Designing an antibody Fv against a GCR1-like domain protein

The starting design is an antibody Fv set against a transcription activator GCR1-like domain-containing protein from leotiomyceta. All structures and outcomes here are computed predictions, plausible but untested by experiment.

Target, possibly a single domain: MAANILSQYSGFQHDPNAPILEEFQRLAALRGWKAGSKRYKTTLRTCLQAESRELFRSDGRLDALQQLCRDVGVHPTPETITSCRKALQNVNVNIIDLIDSRRCGSAVETFRTRVALRNYSKMQGKIYPKQWAKSDDAIRNLLIRMW

Starting design: VH: DVQLQESGPSLVKPSQTLSLTCSVTGDTRGIGGWSWIRKFPGNRLEYMGFVNILDSTSYNPSLKSRISITRDTSKNQYYLDLNSVTTEDTATYYCANALLEYWGQGTLVTVSA VL: DIVLTQSPATLSVTPGNSVSLSCRASQSILNFLHWYQQKSHESPRLLIKYATKRMSGIPSRFSGSGSGTDFTLSINSVETEDFGMYFCQQSYDLNLTFGGGTKLEIK

Folding the sequences together gives this model.
């Protein structure tokens, strides 16, 4: 589902199992989009929003929330939706790393503090758009705070 | 299994611009940023700054008026420009990924008249 | 700038003995401290990240400890290939800084 946005571009062979920022950069290079341009920024935001929908769909599904807890190192795995949500509120992870763990099984680093997460994210270029900070969706707000 | 290689002049005159290239080969999956570091005579290491996959940069404040770090994604190349060099800029220059996990071999640059 | 002070500057050791290298930060840097080894004619090699996390392929005789301002790299039963320079580096802020280094040499 999320990969379909990148698959819509003529001449681009999207790999749905590759890291999302690497796939976006391949597309941007093919299309000649300059970093920092409006087209580049808008397309990147739309791409990341589409890829993150699976993470937001985890809300309300125990098995999906339990897998998210395991992915971010919450042990023992909580047994209820409410306890999963509570445990995830205290986790600092990069949402683009979570997207990539679903796409290609890559490891997810967790951080003790929001400062550590912010610095890692800036150094890696793994910055997620802030427009979601105003969402009332509890799991989306949790994932945004993980930046 | 990623390799970084620095290239550029080994001798630069004072007041000129030092320009170096970092060429990256191998598996770059998960690497989102690239840094330059230099090592002065006497084994002192100095972080110079990074550029990330979104072309955002962060520079050492002591260099901020003289430094530019850029990239060319089509070539897997990353560039250091350091303006107005003096003999105090003589050092071995390294490129690395932004998290400083993978380092190039280093290239010695001497600044002298 | 966050200053990292390494001590001692030089540490002489007979292979088989254990050593500890110190890194002290001028302010708390939590666990954002990393350790590197650099041998002659080689590039720095990351040994330990975030104070305690040993990198893949690094022998178990290397370990890191500490938090806040005081950090230690320990090498149990030093081997001949361990001689060289050791640097600490902080990533608490984006202006990364290195310590002055400790030279580990044969006694």
């Amino acid at each position: 589902m999320a990969a379909n946005i990148l698959s819509q571009y003529s001449g681009f062979q999207h790999d749905p199992n590759a890291p999302i920022l690497e796939e976006f950069q391949r597309l941007a290079a093919l299309r000649g989009w300059k970093a920092g341009s409006k087209r580049y920024k808008t397309t990147l935001r739309t791409c990341l929003q589409a890829e993150s929908r699976e993470l937001f769909r985890s809300d309300g599904r125990l098995d999906a929330l339990q897998q998210l807890c395991r992915d971010v190192g919450v042990h023992p795995t909580p047994e209820t939706i409410t306890s999963c949500r509570k445990a995830l509120q205290n986790v600092n992870v990069n949402i683009i790393d979570l997207i990539d763990s679903r796409r290609c099984g890559s490891a997810v680093e967790t951080f003790r503090t929001r400062v550590a997460l912010r610095n890692y994210s800036k150094m890696q270029g793994k910055i997620y758009p802030k427009q979601w900070a105003k969402s009332d969706d509890a799991i989306r707000n949790l994932l945004i705070r993980m930046w | 299994d990623v390799q970084l290689q620095e290239s550029g002049p080994s001798l630069v005159k004072p007041s000129q611009t030092l320009s170096l290239t970092c060429s990256v080969t191998g598996d770059t999956r998960g690497i989102g940023g690239w840094s330059w570091i230099r090592k002065f005579p006497g084994n002192r290491l100095e972080y110079m700054g990074f550029v990330n996959i979104l072309d955002s940069t962060s520079y050492n404040p002591s260099l901020k008026s003289r430094i530019s770090i850029t990239r060319d994604t089509s070539k897997n190349q990353y560039y250091l420009d350091l303006n107005s060099v003096t003999t105090e800029d003589t050092a071995t220059y390294y490129c690395a990924n932004a998290l400083l996990e993978y380092w190039g071999q280093g290239t010695l640059v001497t600044v002298s008249a | 700038d966050i200053v990292l002070t390494q001590s001692p500057a030089t540490l002489s050791v007979t292979p088989g003995n254990s050593v500890s290298l110190s890194c002290r930060a001028s302010q708390s840097i939590l666990n954002f401290l990393h350790w590197y080894q650099q041998k002659s004619h080689e590039s720095p090699r990351l040994l330990i990240k975030y104070a305690t996390k040993r990198m893949s392929g690094i022998p178990s005789r290397f370990s890191g400890s500490g938090s806040g301002t005081d950090f230690t790299l320990s090498i149990n039963s030093v081997e001949t290939e361990d001689f060289g320079m050791y640097f600490c580096q902080q990533s608490y802020d984006l202006n990364l800084t290195f310590g002055g280094g400790t030279k580990l040499e044969i006694k």

Residues are numbered sequentially along each chain, not by an antibody scheme. The heavy-chain CDR-H1 and CDR-H2 loops cover target P19 to Q25 and K122 to G125, while CDR-H3 rests on the target helix bearing Y120, M123 and Q124. The light chain meets that helix at A116 and N119, and light-chain K49 and K53 form salt bridges with target E109. This design is the first lead.

Design 1. Heavy-chain T28→K seems to help predicted binding. This CDR-H1 residue only grazes target E22 as either threonine or lysine, and light-chain N31 loses its packing on target R112. A positive charge near the glutamate may be favorable, but no salt bridge appears, so the contacts leave the gain unexplained. The variant becomes the current lead.

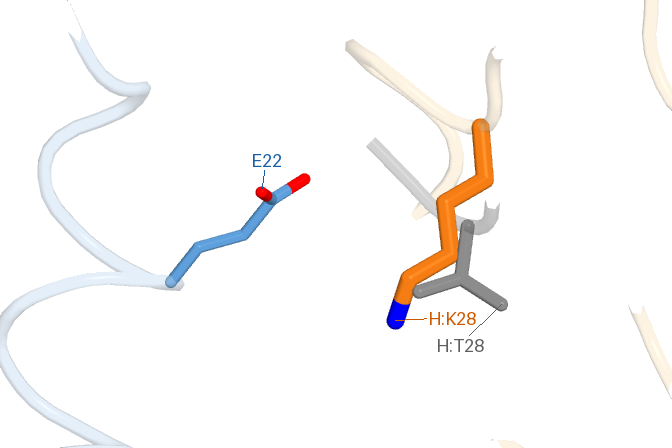
Heavy-chain T28→K beside target E22, with the old side chain gray, the new one orange and the target blue. These views use one predicted model apiece and draw its polar contacts as dashes; the description keeps to bonds found in a majority of the models.

Design 2. Introducing heavy-chain A98→L sharply decreases predicted affinity. The CDR-H3 alanine packs against target M123, whereas the leucine variant cannot be placed reliably on the target. The likely reason is a lack of room for more than a methyl group. A98 stays.

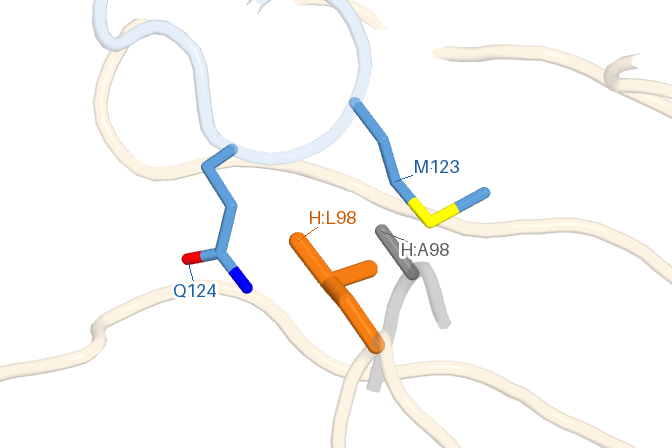
Heavy-chain A98→L with target M123 and Q124.

Design 3. Under heavy-chain G32→I, computed affinity goes down. The CDR-H1 glycine only brushes target M123 to G125. Isoleucine packs against target L21, Q124 and K126, and heavy-chain T73 reaches target Q25, but the backbone hydrogen bond from heavy-chain G30 to target Q124 disappears. A β-branched residue may fit this loop poorly despite the added packing. The change is dropped.

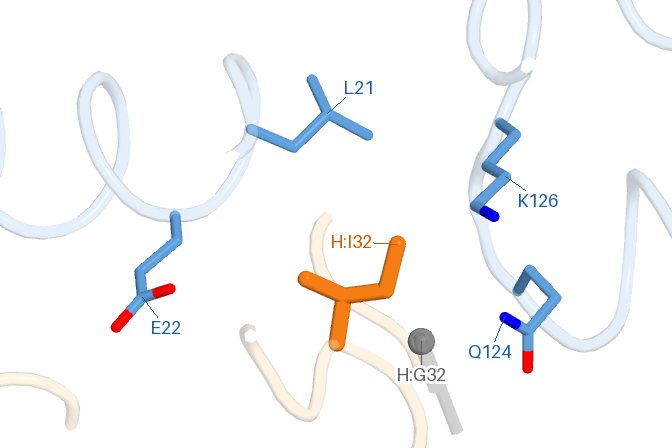
Heavy-chain G32→I with target L21, E22, Q124 and K126.

Design 4. Heavy-chain L99→N gives a predicted affinity that is compromised. The CDR-H3 leucine lies against target Y120, M123 and Q124, while asparagine scarcely reaches Q124. Heavy-chain G30 also loses its hydrogen bond to target Q124, and heavy-chain I53 its packing on target Q25. A polar amide seems a poor cover for this largely nonpolar patch, and L99 is kept.

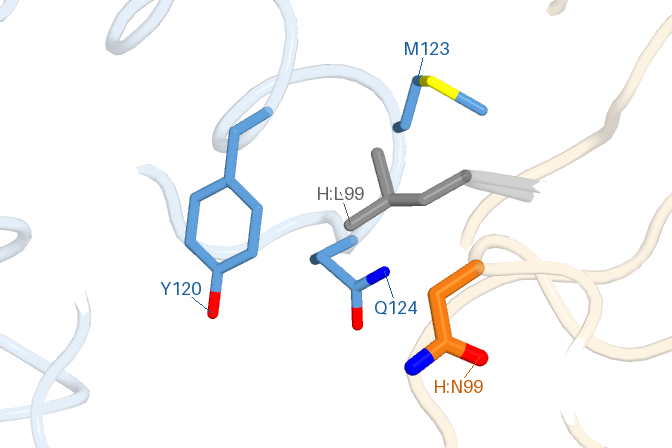
Heavy-chain L99→N with target Y120, M123 and Q124.

Design 5. With heavy-chain L54→F, the binder is expected to bind far less tightly. The CDR-H2 leucine sits against target G125. The phenylalanine variant has no dependable pose from which to read contacts, though a rigid ring may be too bulky here. The current lead stands.

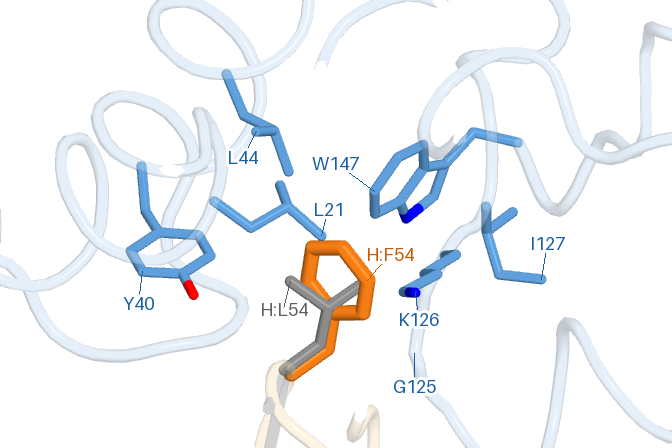
Heavy-chain L54→F, laid onto the earlier design's pose, near target Y40, L44, G125 and I127.

Design 6. The heavy-chain G32→F/light-chain N31→Y variant is predicted to engage the target more strongly than the current lead. Where glycine made only glancing contact, phenylalanine packs against target P19, L21, Q124 and K126. In CDR-L1, asparagine hardly met target R112, but tyrosine packs against it and hydrogen-bonds to its backbone. Heavy-chain N52 gains packing on target Q124, and light-chain Y50 on target F111.

The hydrogen bond from heavy-chain G30 to target Q124 is lost, as in design 3, so that loss alone need not be decisive. Both rings plausibly cover unused surface, but neither change can be credited separately. Both are carried forward.

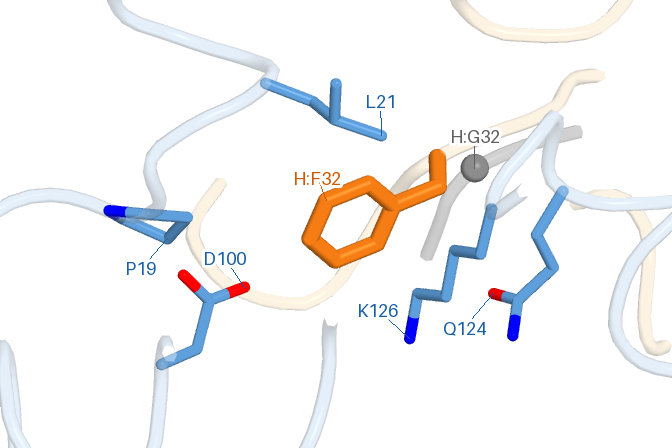
Heavy-chain G32→F with target P19, L21, Q124 and K126.

Design 7. Light-chain F32→V appears to help binding in the prediction. The CDR-L1 phenylalanine packs against target V115 and A116, and valine keeps only A116. However, light-chain L30 and Y31 now reach target T113, and light-chain Y92 takes over V115. The smaller side chain probably lets its neighbors settle closer to the target. This variant becomes the current lead.

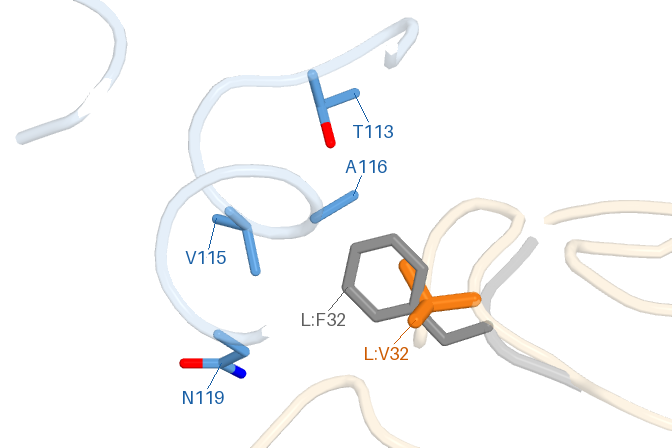
Light-chain F32→V with target T113, V115, A116 and N119.

Design 8. Introducing heavy-chain A98→E greatly lowers modelled affinity. Glutamate keeps alanine's contact with target M123 and adds packing and a hydrogen bond to target Q124, but heavy-chain F50 loses target K122. Together with design 2, this suggests a site too tight for larger residues, and burying a charge may cost more than the new bond repays. Alanine remains.

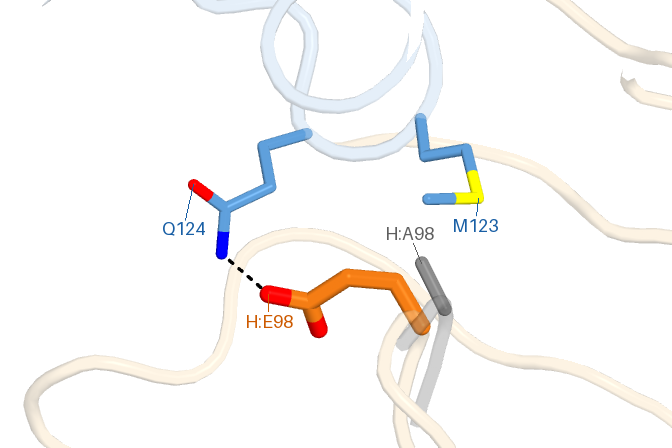
Heavy-chain A98→E with target M123 and Q124.

Design 9. Under heavy-chain R29→H, predicted affinity holds about steady. The CDR-H1 arginine packs on target P19 and hydrogen-bonds to the backbone of target N17. Histidine keeps P19 and exchanges N17 for packing and a hydrogen bond with target E22. The trade appears even, and the current lead keeps R29.

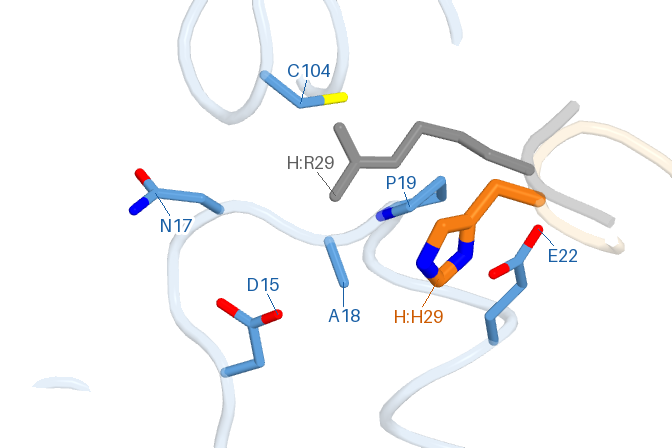
Heavy-chain R29→H with target N17, P19 and E22.

Design 10. Heavy-chain R29→T/G33→D leaves computed affinity severely compromised. Threonine retains target P19 but lacks arginine's bond to target N17. Aspartate presses against target Q124, where glycine only skimmed target M123. Heavy-chain F32 shifts from target Q124 to E22, and heavy-chain F50 and L54 lose target K122 and L44, respectively. A charged side chain may crowd the center of the interface, though the two effects cannot be separated. Neither change is kept.

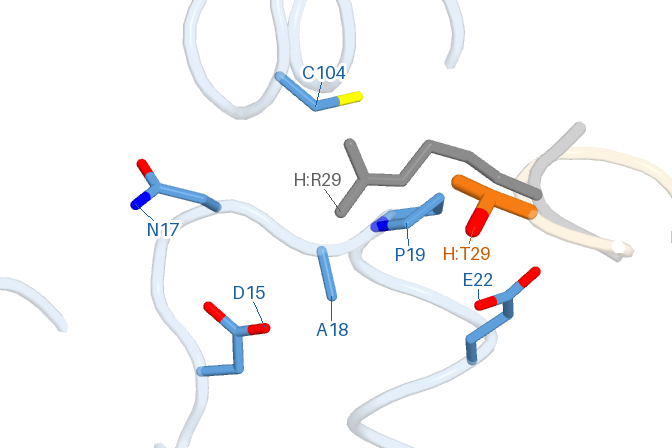
Heavy-chain R29→T with target N17, P19 and E22.

Design 11. With light-chain S91→T, the binder is expected to bind about as tightly. Both residues hydrogen-bond to target N119 through the CDR-L3 backbone, which probably explains why an extra methyl group matters little. Serine stays.

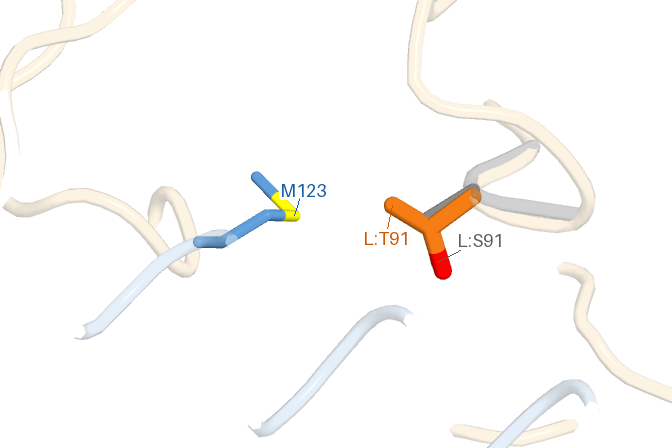
Light-chain S91→T near target M123.

Design 12. The light-chain Y31→F variant is predicted to engage the target about as strongly as the current lead. Phenylalanine still packs on target R112, but gives up tyrosine's hydrogen bond to that residue's backbone and its contacts with target T113 and A116. Light-chain Y50 picks up A116. The hydroxyl therefore seems dispensable, although Y31 is retained.

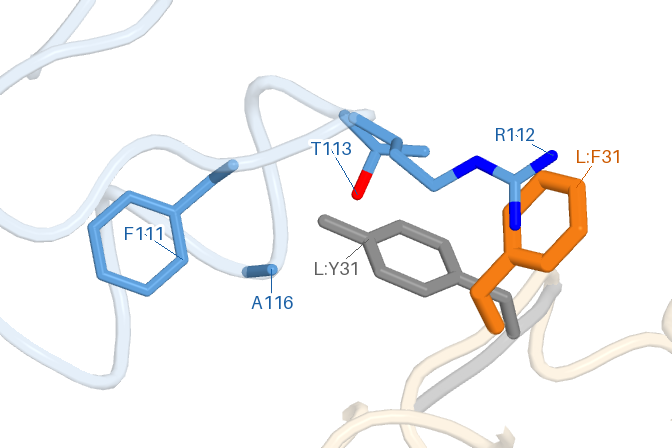
Light-chain Y31→F with target F111, R112, T113 and A116.

Design 13. Heavy-chain L54→Y seems to hurt predicted binding badly. Tyrosine keeps leucine's contacts with target L44 and G125, reaches target Y40 and hydrogen-bonds to the backbone of target I127. Heavy-chain R29 gains a salt bridge and heavy-chain F32 gains packing, both with target E22. Yet F32 loses target P19 and Q124, and heavy-chain F50 loses target K122. As design 5 also suggests, a ring here may push the heavy chain out of position. Leucine is kept.

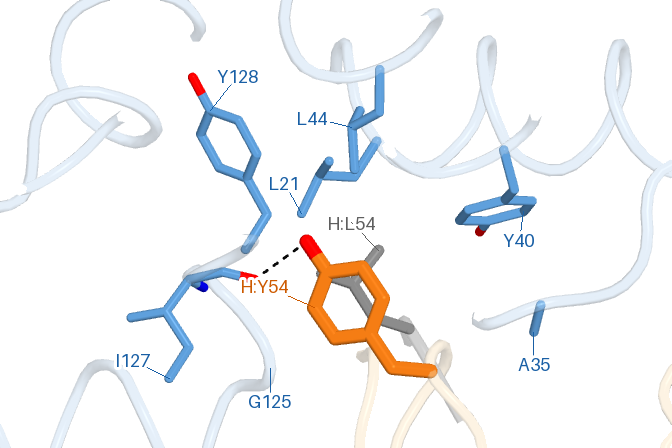
Heavy-chain L54→Y with target Y40, L44, G125 and I127.

Design 14. Introducing light-chain D93→E leaves predicted affinity essentially unchanged. Either acid in this CDR-L3 position makes only marginal contact with target N119, so the extra length has little to act on. D93 stays.

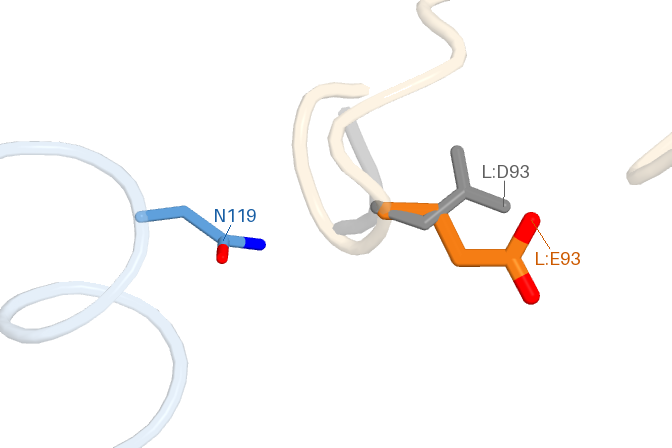
Light-chain D93→E beside target N119.

The best design overall is design 7, which combines heavy-chain T28→K/G32→F with light-chain N31→Y/F32→V. It is predicted to bind far better than the starting design, with a confidently modelled interface.

Final design: VH: DVQLQESGPSLVKPSQTLSLTCSVTGDKRGIFGWSWIRKFPGNRLEYMGFVNILDSTSYNPSLKSRISITRDTSKNQYYLDLNSVTTEDTATYYCANALLEYWGQGTLVTVSA VL: DIVLTQSPATLSVTPGNSVSLSCRASQSILYVLHWYQQKSHESPRLLIKYATKRMSGIPSRFSGSGSGTDFTLSINSVETEDFGMYFCQQSYDLNLTFGGGTKLEIK

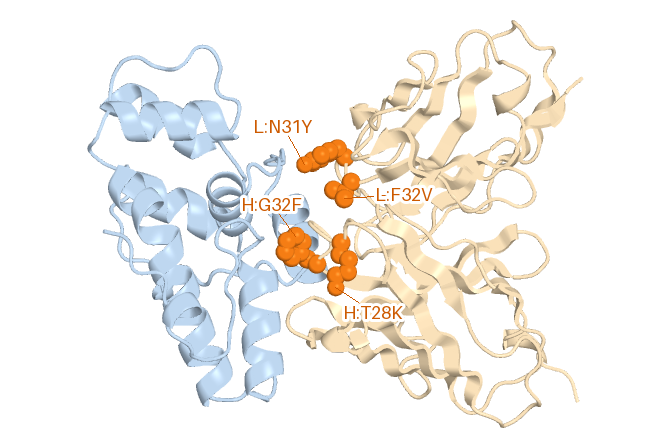
The final complex, with the target pale blue, the binder pale orange and the side chains that differ from the start as orange spheres.

The predictions favor a close, largely nonpolar fit around target Y120 to G125: a small residue at heavy-chain 98 against target M123, and leucines at heavy-chain 99 and 54. They favor, as a pair, phenylalanine at heavy-chain 32 against target P19 and L21 and an aromatic ring at light-chain 31 against target R112. A compact valine suits light-chain 32, and lysine is preferred to threonine at heavy-chain 28. The salt bridges from light-chain K49 and K53 to target E109 and the CDR-L3 backbone bonds to target N119 also support the modelled interface, though their importance is untested.

Heavy-chain 29 accepts histidine, and light-chain 91 and 93 tolerate conservative changes. The predictions argue against larger residues at heavy-chain 98, rings at 54, asparagine at 99, isoleucine at 32, and the heavy-chain R29→T/G33→D pair. On this target, a new contact appears worthwhile only when the neighboring residues can still sit well.